Mutational analysis of a minibinder against a redox-active protein

The target is a redox-active protein, or possibly one domain of it. Its binding site is largely helical, with hydrophobic and aromatic side chains alongside several basic ones. The starting design is a helical minibinder of 84 residues.

Target sequence: MDEQKNFDNILTRAYKRMHRYTCGEASLQALLELWDLPYDANSWATAGYLGAIGSGTTTCGLLIGSTIGIGLQCGRNSKGIPEENDDEREKAIQAVNELYTEFLTKFGSTDCKILNKVDFRKGEEISEWMIQKGWKQTCDIFLNYTMRKCLAMAKDGKI

Starting binder sequence: MSSDDEENQDILDAFVAFLKLYAGQRDVFLTLLRGGLEFLSENPDLFEEFVEELLDYFHEVGNEERERDVRREAREMRRRMRRR

In silico complex, binder last:
């Protein structure tokens, strides 16, 4: 119960951050909070992600932020370098692969442009998407899905 | 703030983010600027917040051309809003 309420609060904050900052920051920061990881500089790891969206082709930022958060969690007790923690690295690889594979199966793509059906280099397409709150049928759903999948994998010992 | 106002604030924030990103591509910038101004024209308080935030930003970073673009487009939209 307390665990579920904490998760709900974290998810609520992530939704608000996604609309203020970037999707990558939203998912990453949510995982930092969920797993009590150092927030400091780690919270900035995806700060420039909107620039990738602006290139017109990039992986969904919610997956990118999740990938980084999973790596940080799997390696939380690592001395940092170099080759001593192969089991932790493999665990992160397997968890991210499971996340991406299931995301791909459920939504048909991992590409932001394909998922949203918006060319983020074209002002009219961007404007229409924002006015129609296009993220409500796409990015909000992906945030919910990725965060719940990450929580489930952690409970199953995979993260 | 009401649910509609919170959602309109999210739209405002998204427009600001993309306008900053495309400041160097004037055609994309103007398209987004006009879209945001038109959308927010139905909410004068958010409209003025949007304009002020953009003007403050472009003044701070020293982008006089985009600052002039924002002032001109906002002035033109205000005239259209008075006819409503």
């Amino acid at each position: 119960m307390d665990e579920q309420k904490n998760f709900d609060n974290i998810l609520t904050r992530a939704y608000k951050r996604m609309h203020r900052y970037t999707c990558g920051e939203a998912s990453l920061q949510a995982l930092l909070e969920l797993w009590d990881l150092p927030y400091d500089a780690n919270s900035w790891a995806t700060a420039g992600y909107l620039g990738a969206i602006g290139s017109g082709t990039t992986t969904c930022g919610l997956l990118i932020g999740s990938t980084i958060g999973i790596g940080l969690q799997c390696g939380r007790n690592s001395k940092g370098i170099p080759e001593e923690n192969d089991d932790e690295r493999e665990k992160a690889i397997q968890a991210v692969n499971e996340l991406y594979t299931e995301f791909l199966t459920k939504f048909g793509s991992t590409d932001c442009k394909i998922l949203n059906k918006v060319d983020f280099r074209k002002g009219e397409e961007i404007s229409e998407w924002m006015i129609q709150k296009g993220w409500k049928q796409t990015c909000d759903i992906f945030l919910n899905y990725t965060m719940r999948k990450c929580l489930a994998m952690a409970k199953d010992g995979k993260i | 703030m009401s649910s509609d106002d919170e959602e309109n604030q999210d739209i405002l924030d998204a427009f600001v983010a993309f306008l900053k990103l495309y400041a160097g591509q004037r055609d994309v910038f103007l398209t987004l600027l006009r879209g945001g101004l038109e959308f927010l024209s139905e909410n004068p308080d958010l409209f003025e917040e949007f304009v002020e935030e953009l003007l403050d930003y472009f003044h701070e970073v020293g982008n006089e051309e985009r600052e002039r673009d924002v002032r001109r487009e906002a002035r033109e939209m205000r005239r259209r809003m008075r006819r409503r």

All structures and binding effects described here are computed predictions, not measurements. Each variant is made from, and compared with, the best design so far, called the incumbent. Mutations are always in the binder, and their contact partners are in the target.

The first variant is E7L/D10E/A17K/T31L. Originally, E7 forms salt bridges with target K133 and K136, D10 lies against H19 and W135, A17 grazes L50, and T31 meets G123 and E124. The predicted effect is negative. K17 gains a hydrogen bond to the target M18 backbone and E10 pairs with K136, but L7 gives up its salt bridges and binder Y22 loses its bond to G54. These losses may outweigh the gains.

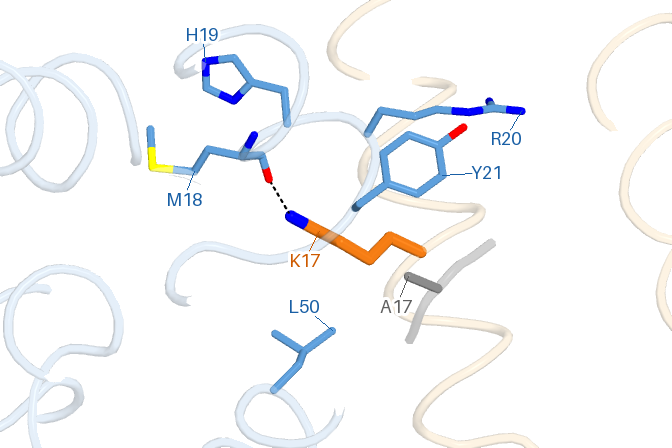
A17K beside target M18, H19, R20, Y21 and L50, with the old side chain gray, the new one orange and target residues blue. These views use one predicted model apiece and draw its polar contacts as dashes; some don't hold up in repeat predictions, and the text doesn't count them.

G35T replaces a second-helix glycine that only brushes target S127 and I131. The predicted effect is neutral, and the starting design stays. Threonine packs against both residues, so there appears to be room here but little reward for filling it.

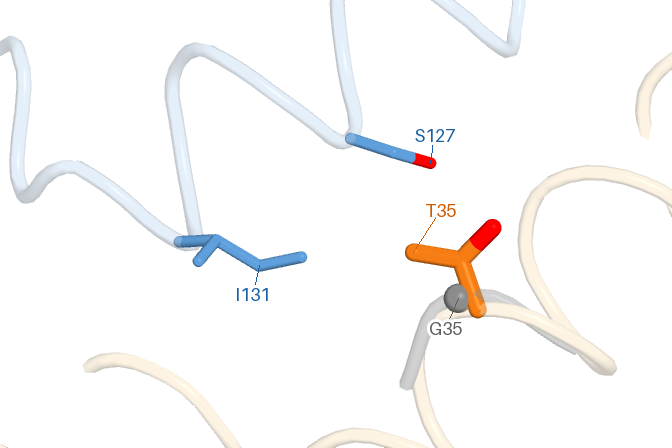
G35T with target S127 and I131.

E7N/A14L/F15Y/V28L alters the lysine-paired E7, A14 on target M130, F15 on S127, M130 and I131, and V28 near R121 and G123. By the model, it is about as likely to bind as the incumbent and is not retained. L14 extends to target R20, Y21 and W135, and Y15 hydrogen-bonds to S127 but leaves I131. N7 forms no salt bridge, so gains and losses may cancel.

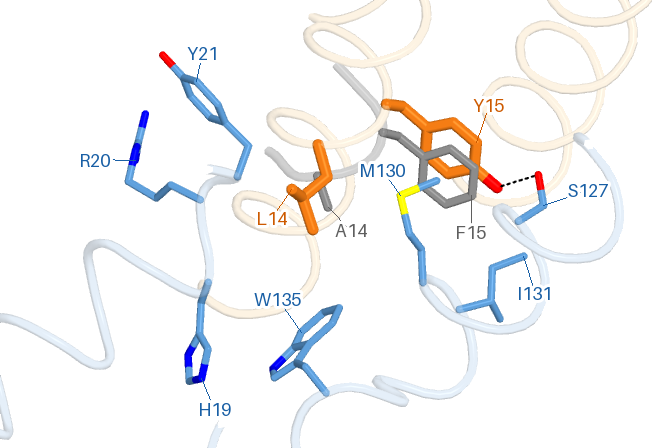
A14L and F15Y with target H19, R20, Y21, S127, M130, I131 and W135.

In D10N/A14V/Y22T, the original residues touch target H19 and W135 (D10), M130 (A14), and the G54 and F120 backbone (Y22). The variant is far inferior by the score. The model cannot place it reliably, which leaves the cause uncertain, although threonine is probably too short to make the tyrosine's hydrogen bonds.

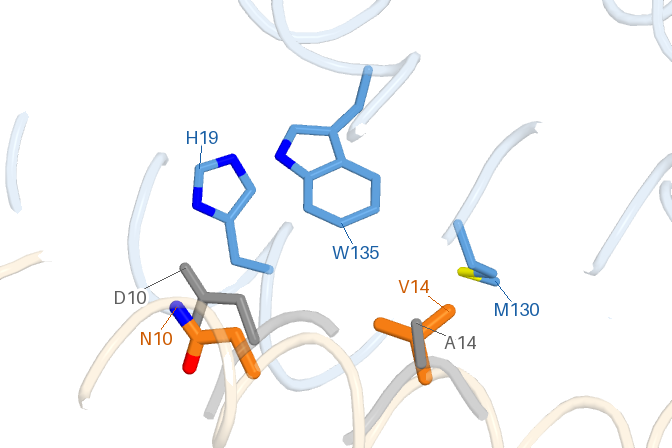
A14V and D10N with target H19, M130 and W135.

E6R/E7Q/F15M changes E6, which has no stable partner, the salt-bridging E7, and F15 on target S127, M130 and I131. It is predicted to diminish binding. Q7 loses the ion pairs and M15 keeps only M130, suggesting that a flexible chain covers this patch less well than a ring.

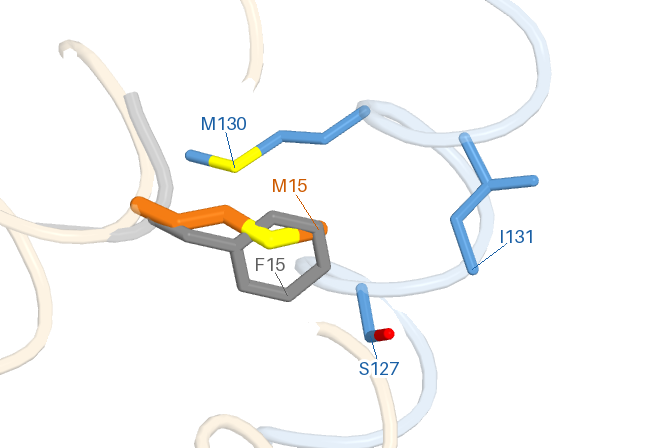
F15M with target S127, M130 and I131.

I11T alters a first-helix residue resting on target M130, K133 and W135. The predicted effect is positive, and this variant becomes the incumbent. T11 keeps only M130, while target K133 trades its salt bridge with binder E7 for a hydrogen bond with N8. The gain belongs to this single mutation; a smaller, polar side chain may let the lysine settle more favorably.

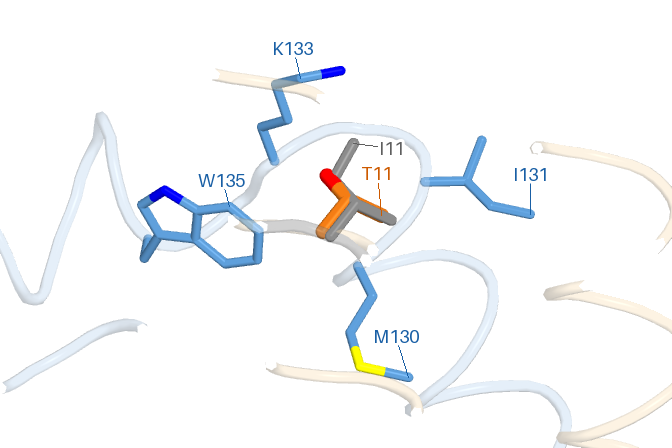
I11T with target M130, I131, K133 and W135.

E6T/D10S/L32K/F39Y involves E6 near target K16, D10 on H19, L32 on G123, I126 and S127, and F39 on I131. By the model, it is much less likely to bind, and no dependable arrangement emerges. Putting a charge against target I126 is one plausible but unisolated cause.

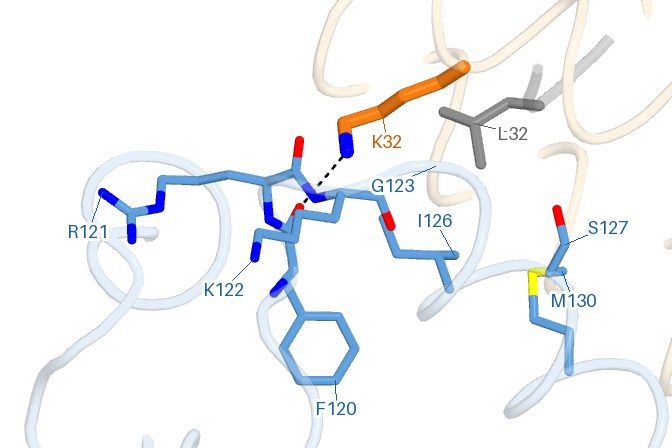
L32K with target F120, R121, K122, G123, I126, S127 and M130.

In E7D/F15D/A17V/F39D, E7 starts out paired with target K136, F15 covers S127, M130 and I131, A17 skims L50, and F39 rests on I131. The mutations are predicted to destabilize the complex greatly. D7 keeps the salt bridge, but D15 scarcely reaches M130, and binder T11 and A14 also lose that residue. Carboxylates are probably poor substitutes for rings on this nonpolar surface.

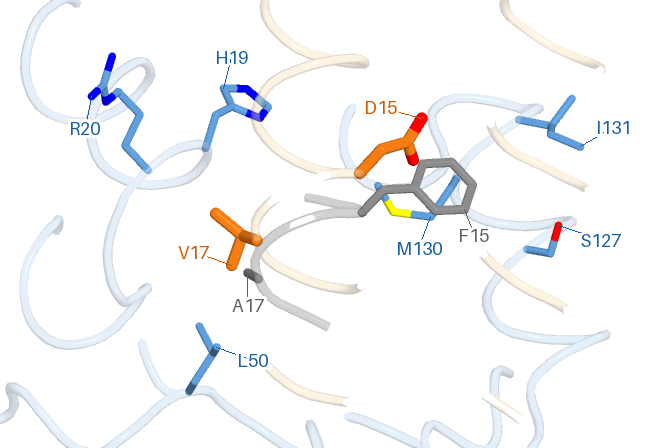
F15D and A17V with target H19, R20, L50, S127, M130 and I131.

N8D/F18Q/G35E changes N8, hydrogen-bonded to target K133, F18, set among L50, F120, I126 and M130, and G35, near S127 and I131. The result is inferior by the score. Q18 retains only M130, D8 loses the hydrogen bond, and binder E7 no longer pairs with K136. Vacating the hydrophobic pocket likely contributes.

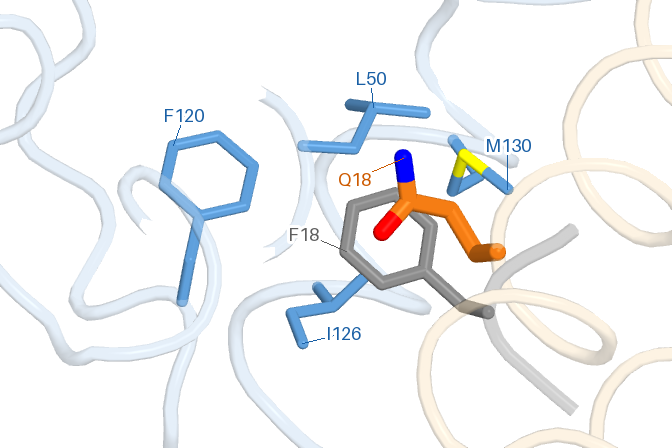
F18Q with target L50, F120, I126 and M130.

D10W/A17S/F39M/E53T replaces D10 on target H19, F39 on I131, and A17 and E53, which lightly touch L50 and R20, respectively. The predicted effect is strongly negative. W10 spreads over target Y15, K16 and H19, while binder T11 loses M130 and F15 loses I131. The bulky indole may displace the helix, but the contacts do not readily explain so large a drop.

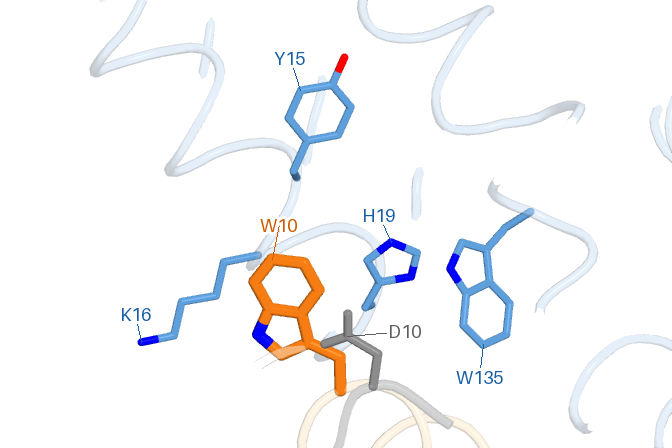
D10W with target Y15, K16, H19 and W135.

A17K/L32I/E60R acts on A17, at the edge of target L50, L32, on G123, I126 and S127, and E60, which has no steady partner. It is predicted to boost binding and becomes the incumbent. K17 packs on L50 and hydrogen-bonds to the backbone of target M18, H19 and Y21, while I32 keeps G123 and I126. An amine among backbone carbonyls is a plausible source of the gain, though A17K also appeared in the unfavorable first variant, where it bonded only to M18.

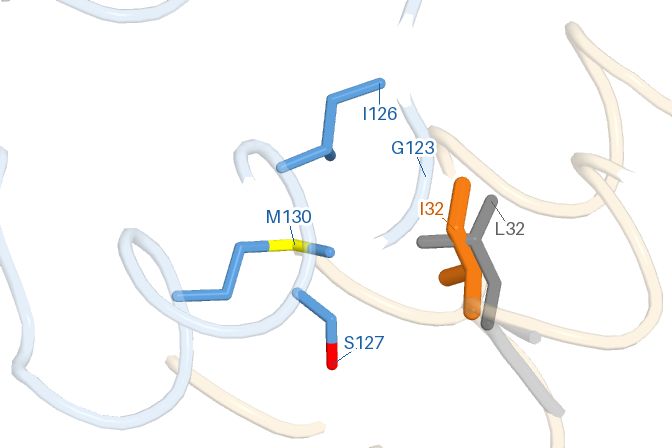
L32I with target G123, I126, S127 and M130.

E7R/A14R/K17Q/E53P changes E7 and E53, paired with target K136 and R20, A14 on M130 and W135, and the backbone-binding K17. This variant is far inferior by the score. Both salt bridges disappear and Q17 bonds only to Y21, although R14 gains a hydrogen bond to H19. Added positive charge may be repelled by the basic site, and proline may distort the third helix.

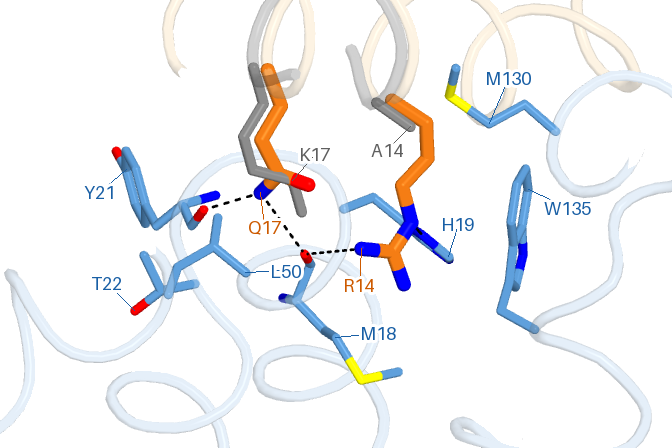
K17Q and A14R with target M18, H19, Y21, T22, L50, M130 and W135.

In D5E/D10I/A14Y/V28T, D5 has no stable partner, D10 touches target H19 and pairs with K16, A14 meets M130 and W135, and V28 grazes R121 and G123. The mutations are predicted to stabilize the complex and are carried forward. I10 packs on H19 and W135, and Y14 spans H19, W129, M130 and W135. With E5 and T28 making little or no contact, fuller coverage of this aromatic patch is the likely explanation.

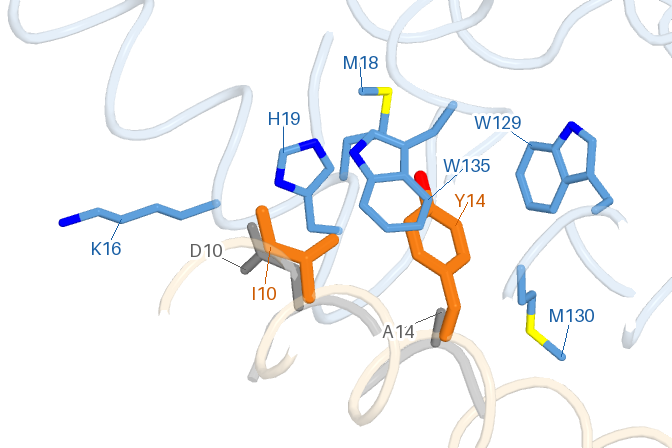
A14Y and D10I with target K16, M18, H19, W129, M130 and W135.

I10V/F18L/F39Y alters I10 on target H19 and W135, F18 among I53, F120, I126 and M130, and F39 on I131. By the model, it is less likely to bind. V10 keeps its partners and Y39 adds a hydrogen bond to K133, but L18 reaches only M130. Hydrophobicity alone seems insufficient at position 18 without the ring's reach.

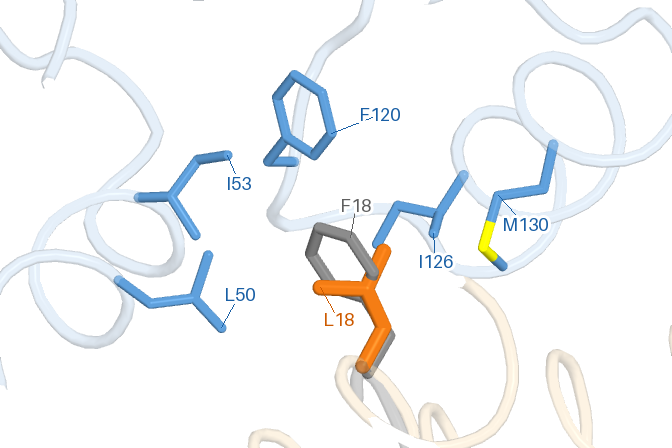
F18L with target L50, I53, F120, I126 and M130.

N8E/I10D/Y14I/T28Q replaces N8, bonded to target K133, I10 and Y14 on the aromatic patch, and T28 near R121 and G123. Predicted binding is greatly diminished. E8 and D10 pair with target K133 and K16, and Q28 bonds to the R121 and G123 backbone, but D10 leaves W135 and I14 misses W129. The new polar contacts apparently cannot replace the lost packing.

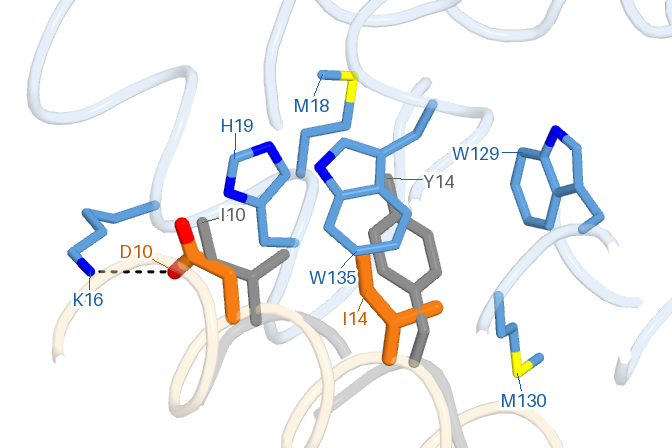
Y14I and I10D with target K16, M18, H19, W129, M130 and W135.

In N8D/I10T/K17L/D45G, N8 initially bonds to target K133, I10 meets H19 and W135, K17 binds the backbone of M18, H19 and Y21, and D45 has no steady partner. The predicted effect is negative. D8 forms a salt bridge and T10 keeps its contacts, but L17 can only pack, on target Y21 and L50. The missing hydrogen bonds may be responsible, as may a helix-weakening glycine.

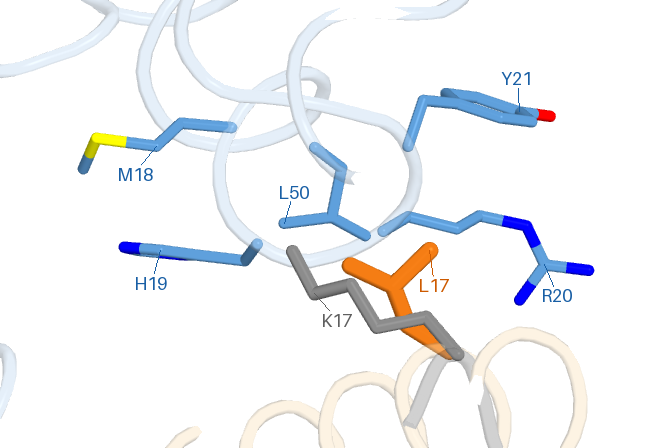
K17L with target M18, H19, R20, Y21 and L50.

I10V/K17A/E53R changes I10 on target H19 and W135, the backbone-binding K17, and E53, paired with R20. It is inferior by the score. V10 preserves its contacts, whereas A17 merely skims L50 and R53 finds no partner. Either lost polar anchor could account for the decline.

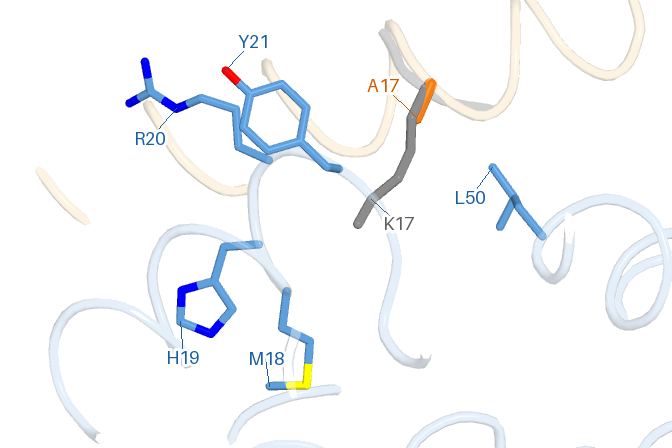
K17A with target M18, H19, R20, Y21 and L50.

E7K/K17R/F18N alters E7 on target K133 and K136, K17 at the backbone, and F18 in the hydrophobic pocket. The complex is predicted to be strongly destabilized. K7 loses stable contact, R17 hydrogen-bonds only to target M18, and N18 leaves I53 and F120. Charge repulsion, a poorer backbone fit and an underfilled pocket may all contribute.

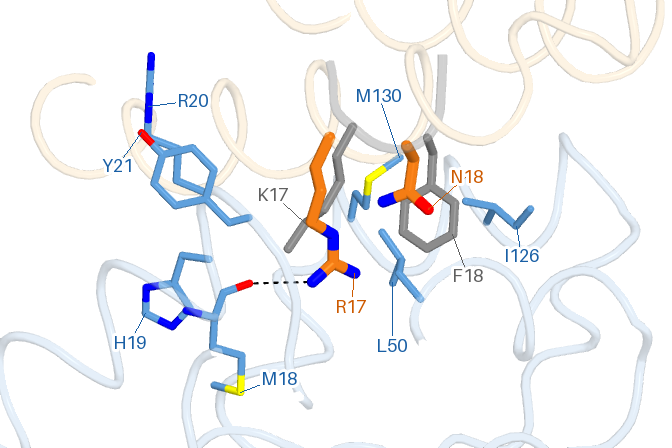
K17R and F18N with target M18, H19, R20, Y21, L50, I126 and M130.

The best design overall carries D5E/D10I/I11T/A14Y/A17K/V28T/L32I/E60R. It is far superior to the start by the score, and its interface is predicted with confidence.

Final binder sequence: MSSDEEENQITLDYFVKFLKLYAGQRDTFLTILRGGLEFLSENPDLFEEFVEELLDYFHRVGNEERERDVRREAREMRRRMRRR

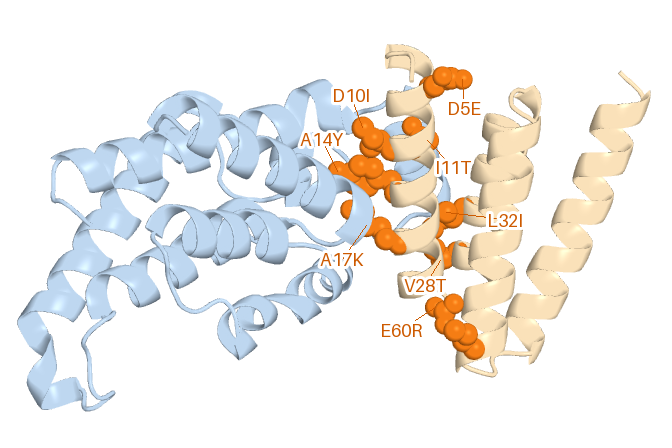
The final complex, with the target pale blue, the binder pale orange and side chains that differ from the start as orange spheres.

The predictions favor a first helix that covers the surface around target M130 with rings: binder Y14 toward H19, W129 and W135, F15 toward S127 and I131, and F18 toward I53, F120 and I126. They also favor nonpolar I10 beside these rings and threonine over isoleucine at position 11, the only isolated improvement. Binder I32 and F39 extend the packing from the second helix.

Around this core, the model prefers binder K17 and Y22 for hydrogen bonds to the target backbone, N8 facing K133, and acidic E7, D13 and E53 facing K136 and R20. It disfavors variants that remove the rings at binder positions 15 and 18, replace K17, or put positive charge at 7, 32 or 53, although each such change was tested only in combination. Extra salt bridges are not expected to compensate for lost aromatic packing.